# Designing a minibinder for a CobW C-terminal domain-containing protein

The target is a CobW C-terminal domain-containing protein from an unclassified Clostridium.

Target sequence: MNFTGIVKKNNLEKFLNIIKTNSYRIKGFFHLEEGWHQVDVVGKNIDYKPCEPKESSQLVFISKIGPNIIKPIINNWNEIIGEKMELKN

Starting binder sequence: SKVYWVLFIDIGDAKLTKKEFKKFMKKLNKLVDKLGDEDDDEEQDKIKKQIEKLAKENGVSMSLKKFN

The two are predicted to dock like this:
């Protein structure tokens, strides 16, 4: 799985754009290349707000599809964020 | 009243091999399907706890909450 490493904004947006179709709201804290940001997804909009450093990235998903949202979250995180973290560079 | 689920996830720093991830996802999918098919609140809570335990064993801290 993954860790609290730095996440590229483009990769985060790819992940969020996929998951948002099954969510009423997503909120999280991410260590981006530009620093820590609070990220809030409501409908089609993704809002970024610089924030204080956190101990880890924590995400909250309000699901349209109940617990079934877990599968696409974990799969897409692994595909988009996690596998790139396994690469040497 | 509406029923919805909230997933809290803390993305930890554990890494799984590709093989370990496949095993994890296979088990997770079965439990998630079981939870989605269950209507009884007490049984849902048991399955939810099984999902949370499985995730923690694989380096993913998650919490599921149902809101009515």
């Amino acid at each position: 799985m993954n860790f609290t490493g730095i996440v590229k904004k483009n990769n985060l947006e790819k992940f969020l754009n996929i998951i948002k179709t099954n969510s009423y709201r997503i909120k999280g804290f991410f260590h981006l290349e530009e620093g820590w940001h609070q990220v809030d997804v409501v409908g089609k909009n993704i809002d970024y707000k610089p924030c204080e450093p956190k101990e880890s990235s924590q995400l909250v998903f309000i699901s349209k599809i109940g617990p079934n949202i877990i599968k696409p979250i974990i799969n897409n995180w692994n595909e988009i964020i996690g596998e790139k973290m396994e690469l040497k560079n | 009243s509406k029923v919805y689920w909230v997933l809290f996830i803390d993305i930890g720093d554990a890494k799984l091999t590709k093989k370990e991830f496949k095993k994890f996802m296979k088990k997770l999918n079965k439990l998630v399907d079981k939870l989605g098919d269950e209507d009884d609140d007490e049984e849902q809570d048991k399955i939810k706890k099984q999902i949370e335990k499985l995730a923690k064993e694989n380096g993913v801290s998650m919490s599921l909450k149902k809101f009515n």

All structures and binding effects here are computed estimates that only experiments could confirm.

## D13Y, F21Y and L35Y

Problem: How does the starting binder fare with tyrosine at a loop position and two first-helix positions?

Solution: This candidate is far inferior by the score, with no reliable bound structure, so the start remains the baseline. Originally, binder Asp13 grazes target Phe3 and Thr4, Phe21 packs against target Ile74 and Asn78, and Leu35 meets target Pro67. Added bulk or a buried hydroxyl could be at fault, but the mutations cannot be separated.

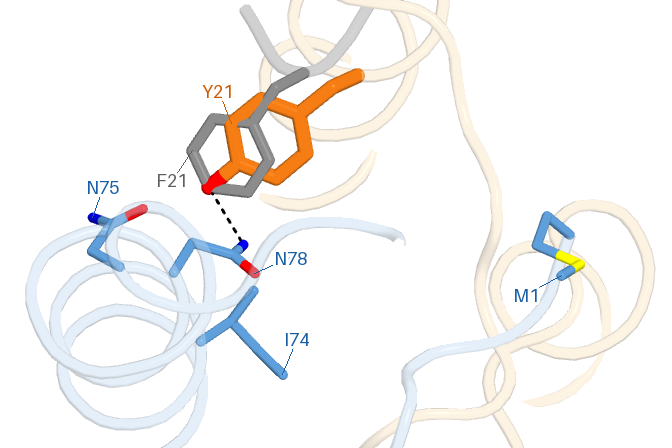
F21Y is shown near target Ile74 and Asn78, with the old side chain gray, the new one orange and target residues blue. These views use one predicted model apiece and draw its polar contacts as dashes; the description keeps to bonds found in a majority of the models.

## L16F, M25R and N58K

Problem: What follows from phenylalanine in the binder's loop, arginine in its first helix and lysine in its second?

Solution: The candidate is a much better predicted binder and becomes the baseline. Leu16 only brushes target Glu86, whereas Phe16 rests on target Met1. Met25 contacts target Lys71 and Ile74, while Arg25 contacts Ile74 and Asn75, plausibly suiting that mixed surface with its hydrocarbon stem and polar tip. Position 58 makes no lasting contact either way. No single mutation can take the credit.

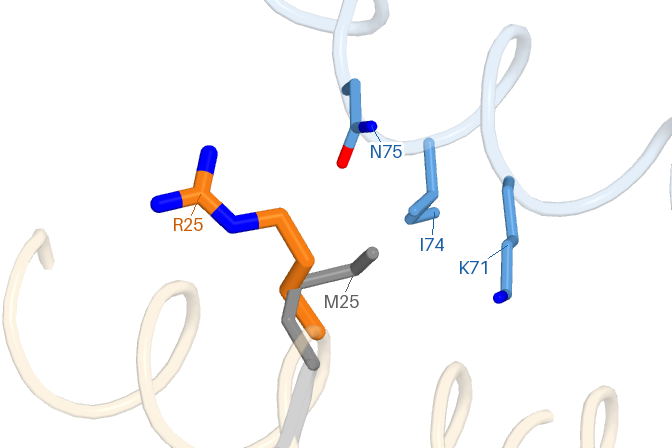
M25R is shown with target Lys71, Ile74 and Asn75.

## I9F

Problem: What does an aromatic ring do at position 9 of the binder's first strand?

Solution: The mutation is predicted to be harmful and is dropped. Like Ile9, Phe9 forms a backbone hydrogen bond with target Leu59 and packs against target Phe61, Ile73 and Trp77. Elsewhere, binder Phe8 loses target Gln58 and Phe16 loses target Met1, while other contacts form. The larger ring may shift the fit.

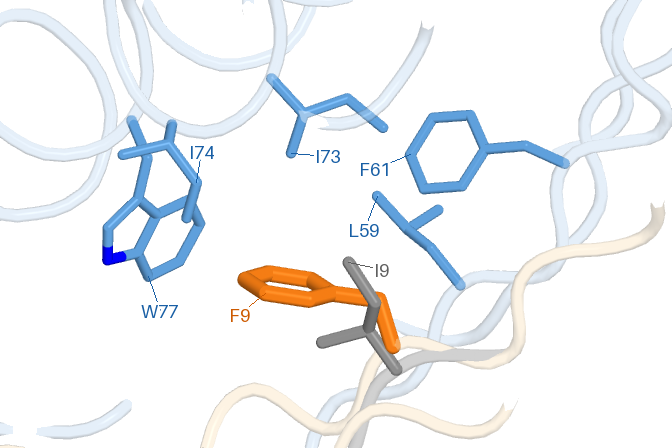
I9F is shown with target Leu59, Phe61, Ile73 and Trp77.

## R25F

Problem: How does phenylalanine compare with arginine in the binder's first helix?

Solution: This candidate is expected to be a much weaker binder, so Arg25 stays. Phe25 keeps target Ile74 and Asn75 and adds Lys71. However, binder Ile11 loses its backbone hydrogen bond to target Ser57, Ile9 loses target Ile73, and Phe8 loses target Gln58. A rigid ring on the helix may disturb the strand's seating.

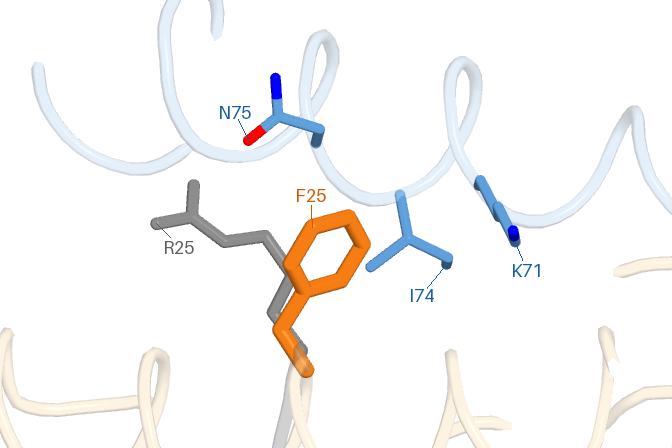
R25F is shown with target Lys71, Ile74 and Asn75.

## L64F

Problem: What happens when Leu64, in the binder's second strand, becomes phenylalanine?

Solution: The mutation is predicted to destabilize the complex and is set aside. Both side chains touch target Ile70, so the ring finds no new partner. Meanwhile, binder Phe8, Ile11 and Phe16 lose target Gln58, Phe3 and Met1 respectively, perhaps because the extra bulk nudges the binder.

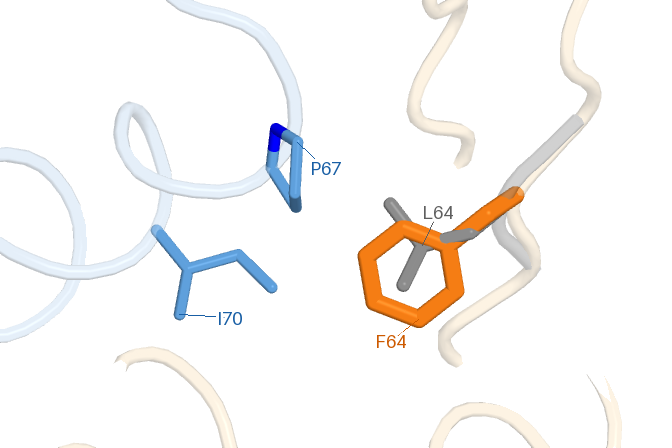
L64F is shown with target Pro67 and Ile70.

## A14R, L35G and L64W

Problem: How does the binder respond to a loop arginine, a helix glycine and a strand tryptophan?

Solution: The candidate is far inferior by the score, has no dependable pose and is discarded. In the baseline, Ala14 makes a backbone hydrogen bond with target Phe3, Leu35 covers target Pro67, and Leu64 meets target Ile70. Glycine removes a packing side chain and tryptophan may crowd its site, though neither is tested alone.

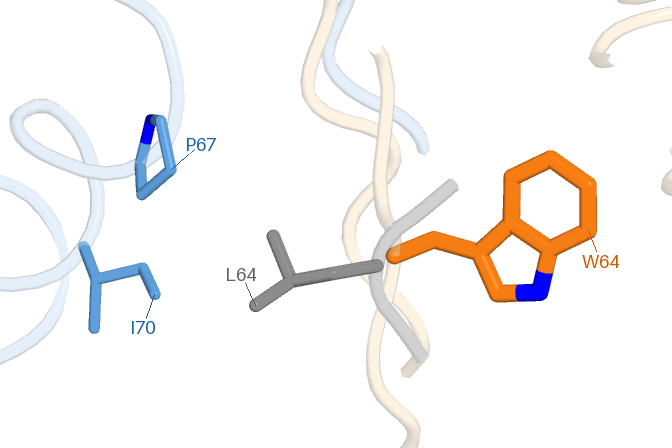
L64W is shown with target Pro67 and Ile70.

## A14K, R25L and G36P

Problem: What comes of lysine in the binder's loop, with leucine and proline in its first helix?

Solution: The result is a much poorer predicted binder with an uncertain pose, and the baseline stands. Before mutation, Ala14 bonds to the backbone of target Phe3, Arg25 lies against target Ile74 and Asn75, and Gly36 has no stable contact. Proline can distort a helix, but any of these mutations could contribute.

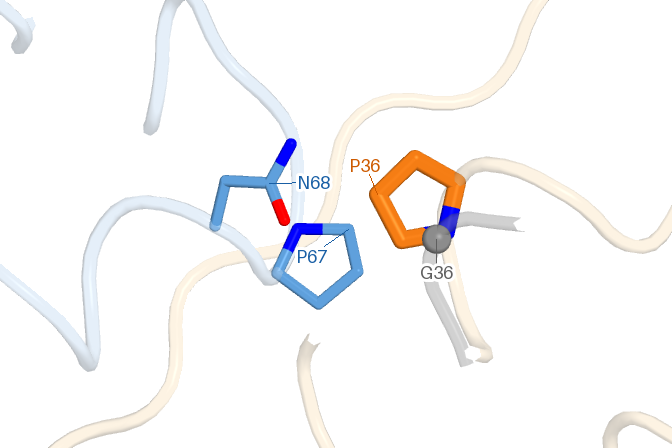
G36P is overlaid on the earlier design's pose, near target Pro67 and Asn68.

## L28K

Problem: What is the effect of lysine at position 28 of the binder's first helix?

Solution: It is predicted to be very harmful, leaving no credible docking, and is rejected. Leu28 packs against target Ile70 and Ile74. Lysine would probably bury a charge against these hydrophobic side chains, which cannot compensate for its lost water.

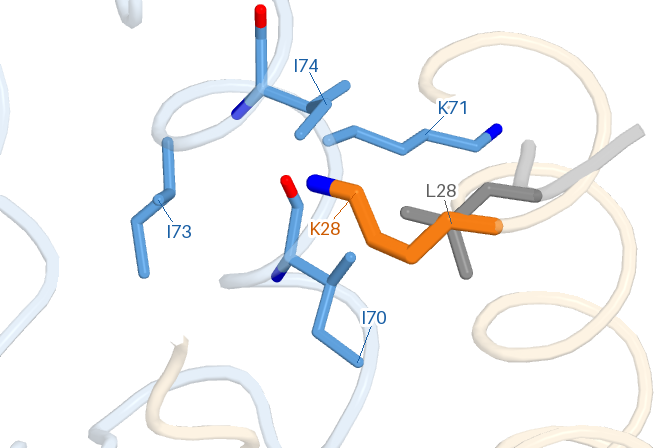
L28K is overlaid on the earlier design's pose, near target Ile70 and Ile74.

## W5S

Problem: How does serine compare with tryptophan in the binder's first strand?

Solution: The candidate is expected to be a far weaker binder, with no trustworthy pose, so Trp5 stays. Tryptophan covers target Gly66 and Pro67 while its backbone hydrogen-bonds to target Ser63. Serine could make the same backbone bond, which suggests that the broad ring is what matters.

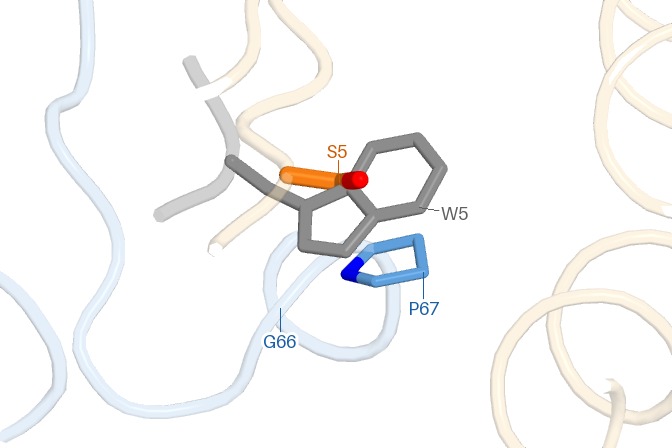
W5S is overlaid on the earlier design's pose, near target Gly66 and Pro67.

## I9M, F21S and L64N

Problem: What follows from mutating both binder strands and the first helix together?

Solution: The combination is predicted to destabilize the complex greatly, yields no reliable pose and is dropped. In the baseline, Ile9 packs against target Phe61, Ile73 and Trp77, Phe21 against target Ile74, Trp77 and Met85, and Leu64 against target Ile70. Polar serine and asparagine probably serve this greasy surface badly, although each mutation's share is unknown.

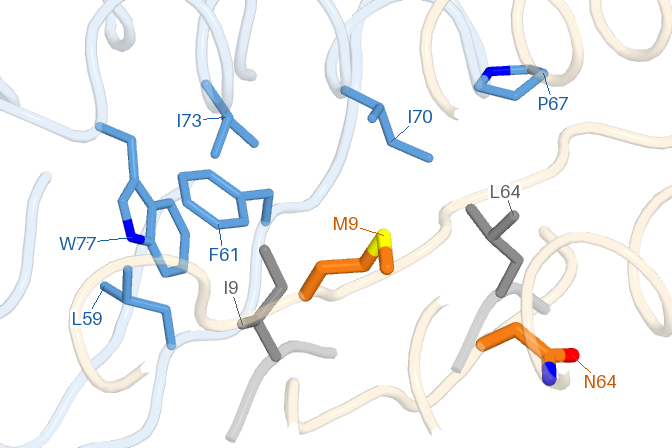
I9M and L64N are overlaid on the earlier design's pose, near target Phe61, Ile70, Ile73 and Trp77.

## N29V

Problem: What does valine do in place of asparagine in the binder's first helix?

Solution: The mutation is predicted to be helpful, and this candidate becomes the baseline. Both residues contact target Lys71, but valine may better suit the hydrocarbon part of that side chain. Binder Ile11 also gains target Phe30 and Ile80, suggesting a small adjustment across the interface.

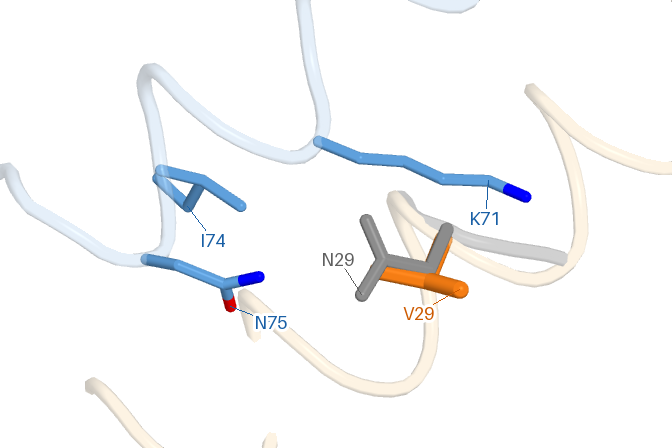
N29V is shown with target Lys71, Ile74 and Asn75.

## F8P

Problem: How does the binder fare with proline in its first strand?

Solution: It is far inferior by the score, so Phe8 remains. Phenylalanine packs against target Gln58 and Val60, whereas proline only skims Leu59 and Val60. Binder Asp10 also loses target Gln58. Proline offers less surface and lacks a backbone amide hydrogen, so both packing and strand geometry probably suffer.

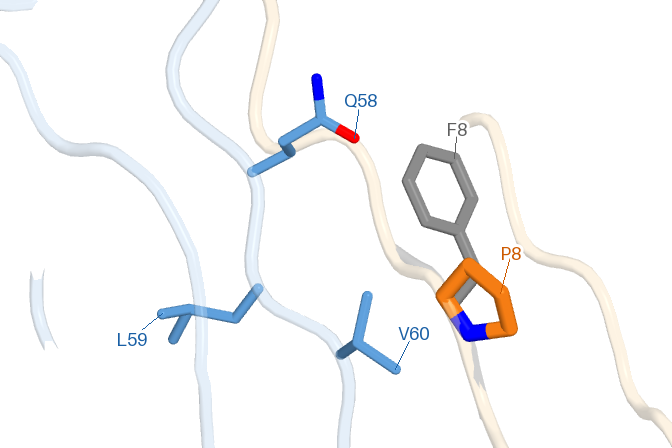
F8P is shown with target Gln58, Leu59 and Val60.

## F8Q, I11M and F16Y

Problem: What happens with glutamine in the binder's first strand, plus methionine and tyrosine in the following loop?

Solution: This candidate is a much poorer predicted binder and is not kept. Gln8 retains target Val60 but loses Gln58. Met11 preserves Ile11's contacts with target Phe30, Ser57, Trp77 and Ile80. Tyr16 packs against target Met85, whereas Phe16 in this baseline only grazes target Trp77. Losing the ring at position 8 is a plausible but unproven cause.

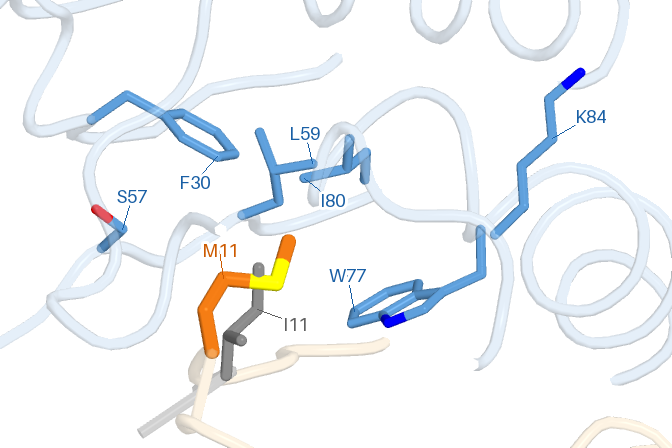
I11M is shown with target Phe30, Ser57, Trp77 and Ile80.

## F8P, I11L and L35V

Problem: How do a strand proline, a loop leucine and a helix valine act together in the binder?

Solution: They are predicted to be very harmful, and the baseline holds. Pro8 again gives up the packing on target Gln58 and Val60 for glancing contacts. Leu11 keeps target Ser57 and Trp77 but loses Phe30 and Ile80, while Val35 still reaches target Pro67. Since F8P alone causes a large predicted loss, it could account for this one.

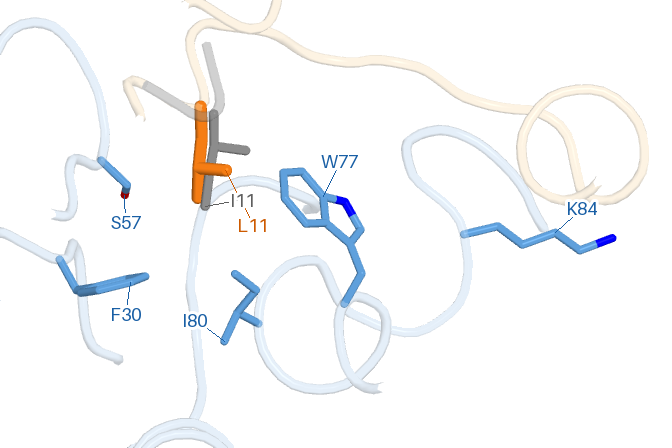
I11L is shown with target Phe30, Ser57, Trp77 and Ile80.

## I11L

Problem: What does leucine at binder loop position 11 do by itself?

Solution: It is predicted to be harmless, scoring about level with the baseline, which keeps Ile11. Leu11 preserves the backbone hydrogen bond to target Ser57 and the packing against Ser57, Trp77 and Ile80. It loses target Phe30, a contact that appears dispensable.

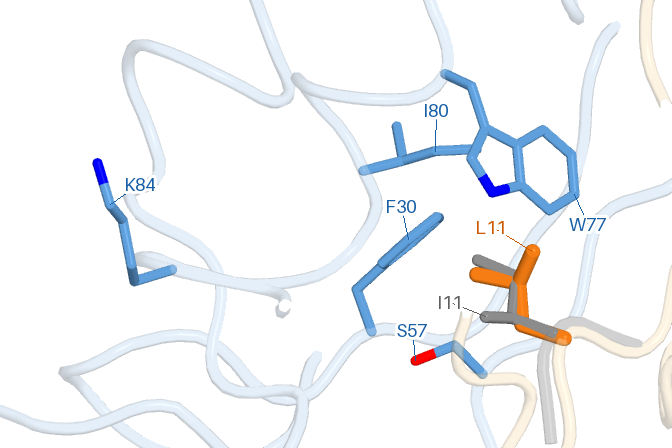
I11L is shown with target Phe30, Ser57, Trp77 and Ile80.

## R25F with Val29 present

Problem: How does phenylalanine at binder position 25 behave one helical turn from Val29?

Solution: The candidate is again expected to be a much weaker binder and is discarded. Here Arg25 contacts target Ile74, and Phe25 adds Lys71 and Asn75. Yet binder Ile9 loses target Ile73 and Trp77, and Phe8 loses target Gln58. Extra helix contact seems to come at the strand's expense.

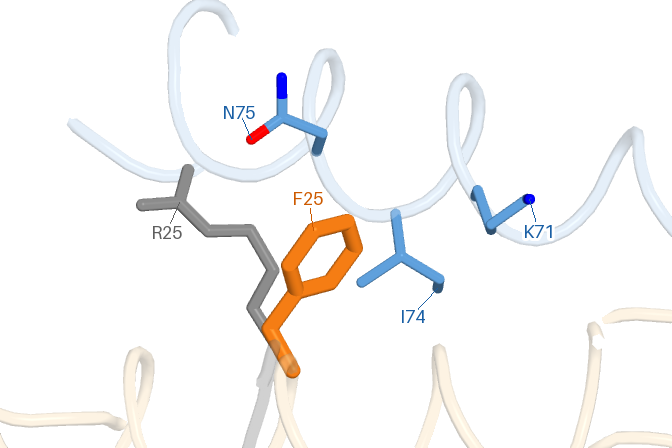
R25F is shown with target Lys71, Ile74 and Asn75.

## K2P, D13G and R25F

Problem: What if R25F comes with proline near the binder's N-terminus and glycine in its loop?

Solution: This candidate is inferior by the score, though less severely than R25F alone, and the baseline stays. Phe25 again adds target Lys71 and Asn75, while binder Phe8 and Ile9 suffer the same losses. Positions 2 and 13 have no persistent target contact before or after, so their contacts do not explain the milder decline.

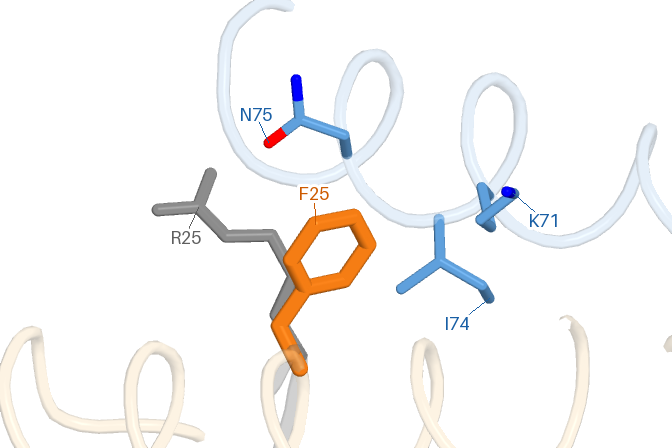
R25F is shown with target Lys71, Ile74 and Asn75.

## What this target wants from a binder

The best design carries L16F, M25R, N29V and N58K. It is a much better predicted binder than the start, with a confidently modelled interface.

Final binder sequence: SKVYWVLFIDIGDAKFTKKEFKKFRKKLVKLVDKLGDEDDDEEQDKIKKQIEKLAKEKGVSMSLKKFN

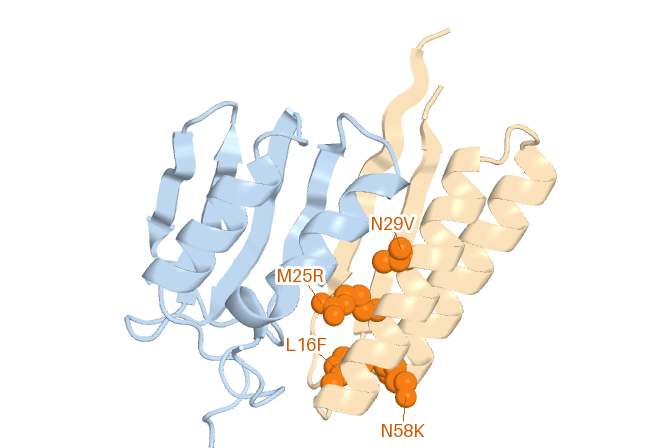
The final complex is shown with the target pale blue, the binder pale orange and side chains that differ from the start as orange spheres.

The predictions favor a binder strand that pairs with the target's backbone, with Trp5, Leu7, Ile9 and Ile11 bonding to target Ser63, Phe61, Leu59 and Ser57 respectively. They favor a broad ring at position 5 over target Gly66 and Pro67, phenylalanine at 8 against target Gln58 and Val60, isoleucine at 9, and isoleucine or leucine at 11 beside target Trp77.

Against the target's helical surface, the preferred model places hydrophobic Phe21, Phe24, Leu28, Val32 and Leu64 over target Ile70 and Ile74, and Leu35 on target Pro67. Flexible Arg25 lies on target Ile74, while Val29 packs against target Lys71 and Asp33 forms a salt bridge with it.

The predictions disfavor lysine at binder position 28, serine at 5, proline at 8, and phenylalanine at 9, 25 or 64. A larger side chain can keep or add local contacts and still lower predicted binding, apparently by loosening the fit along the paired strand.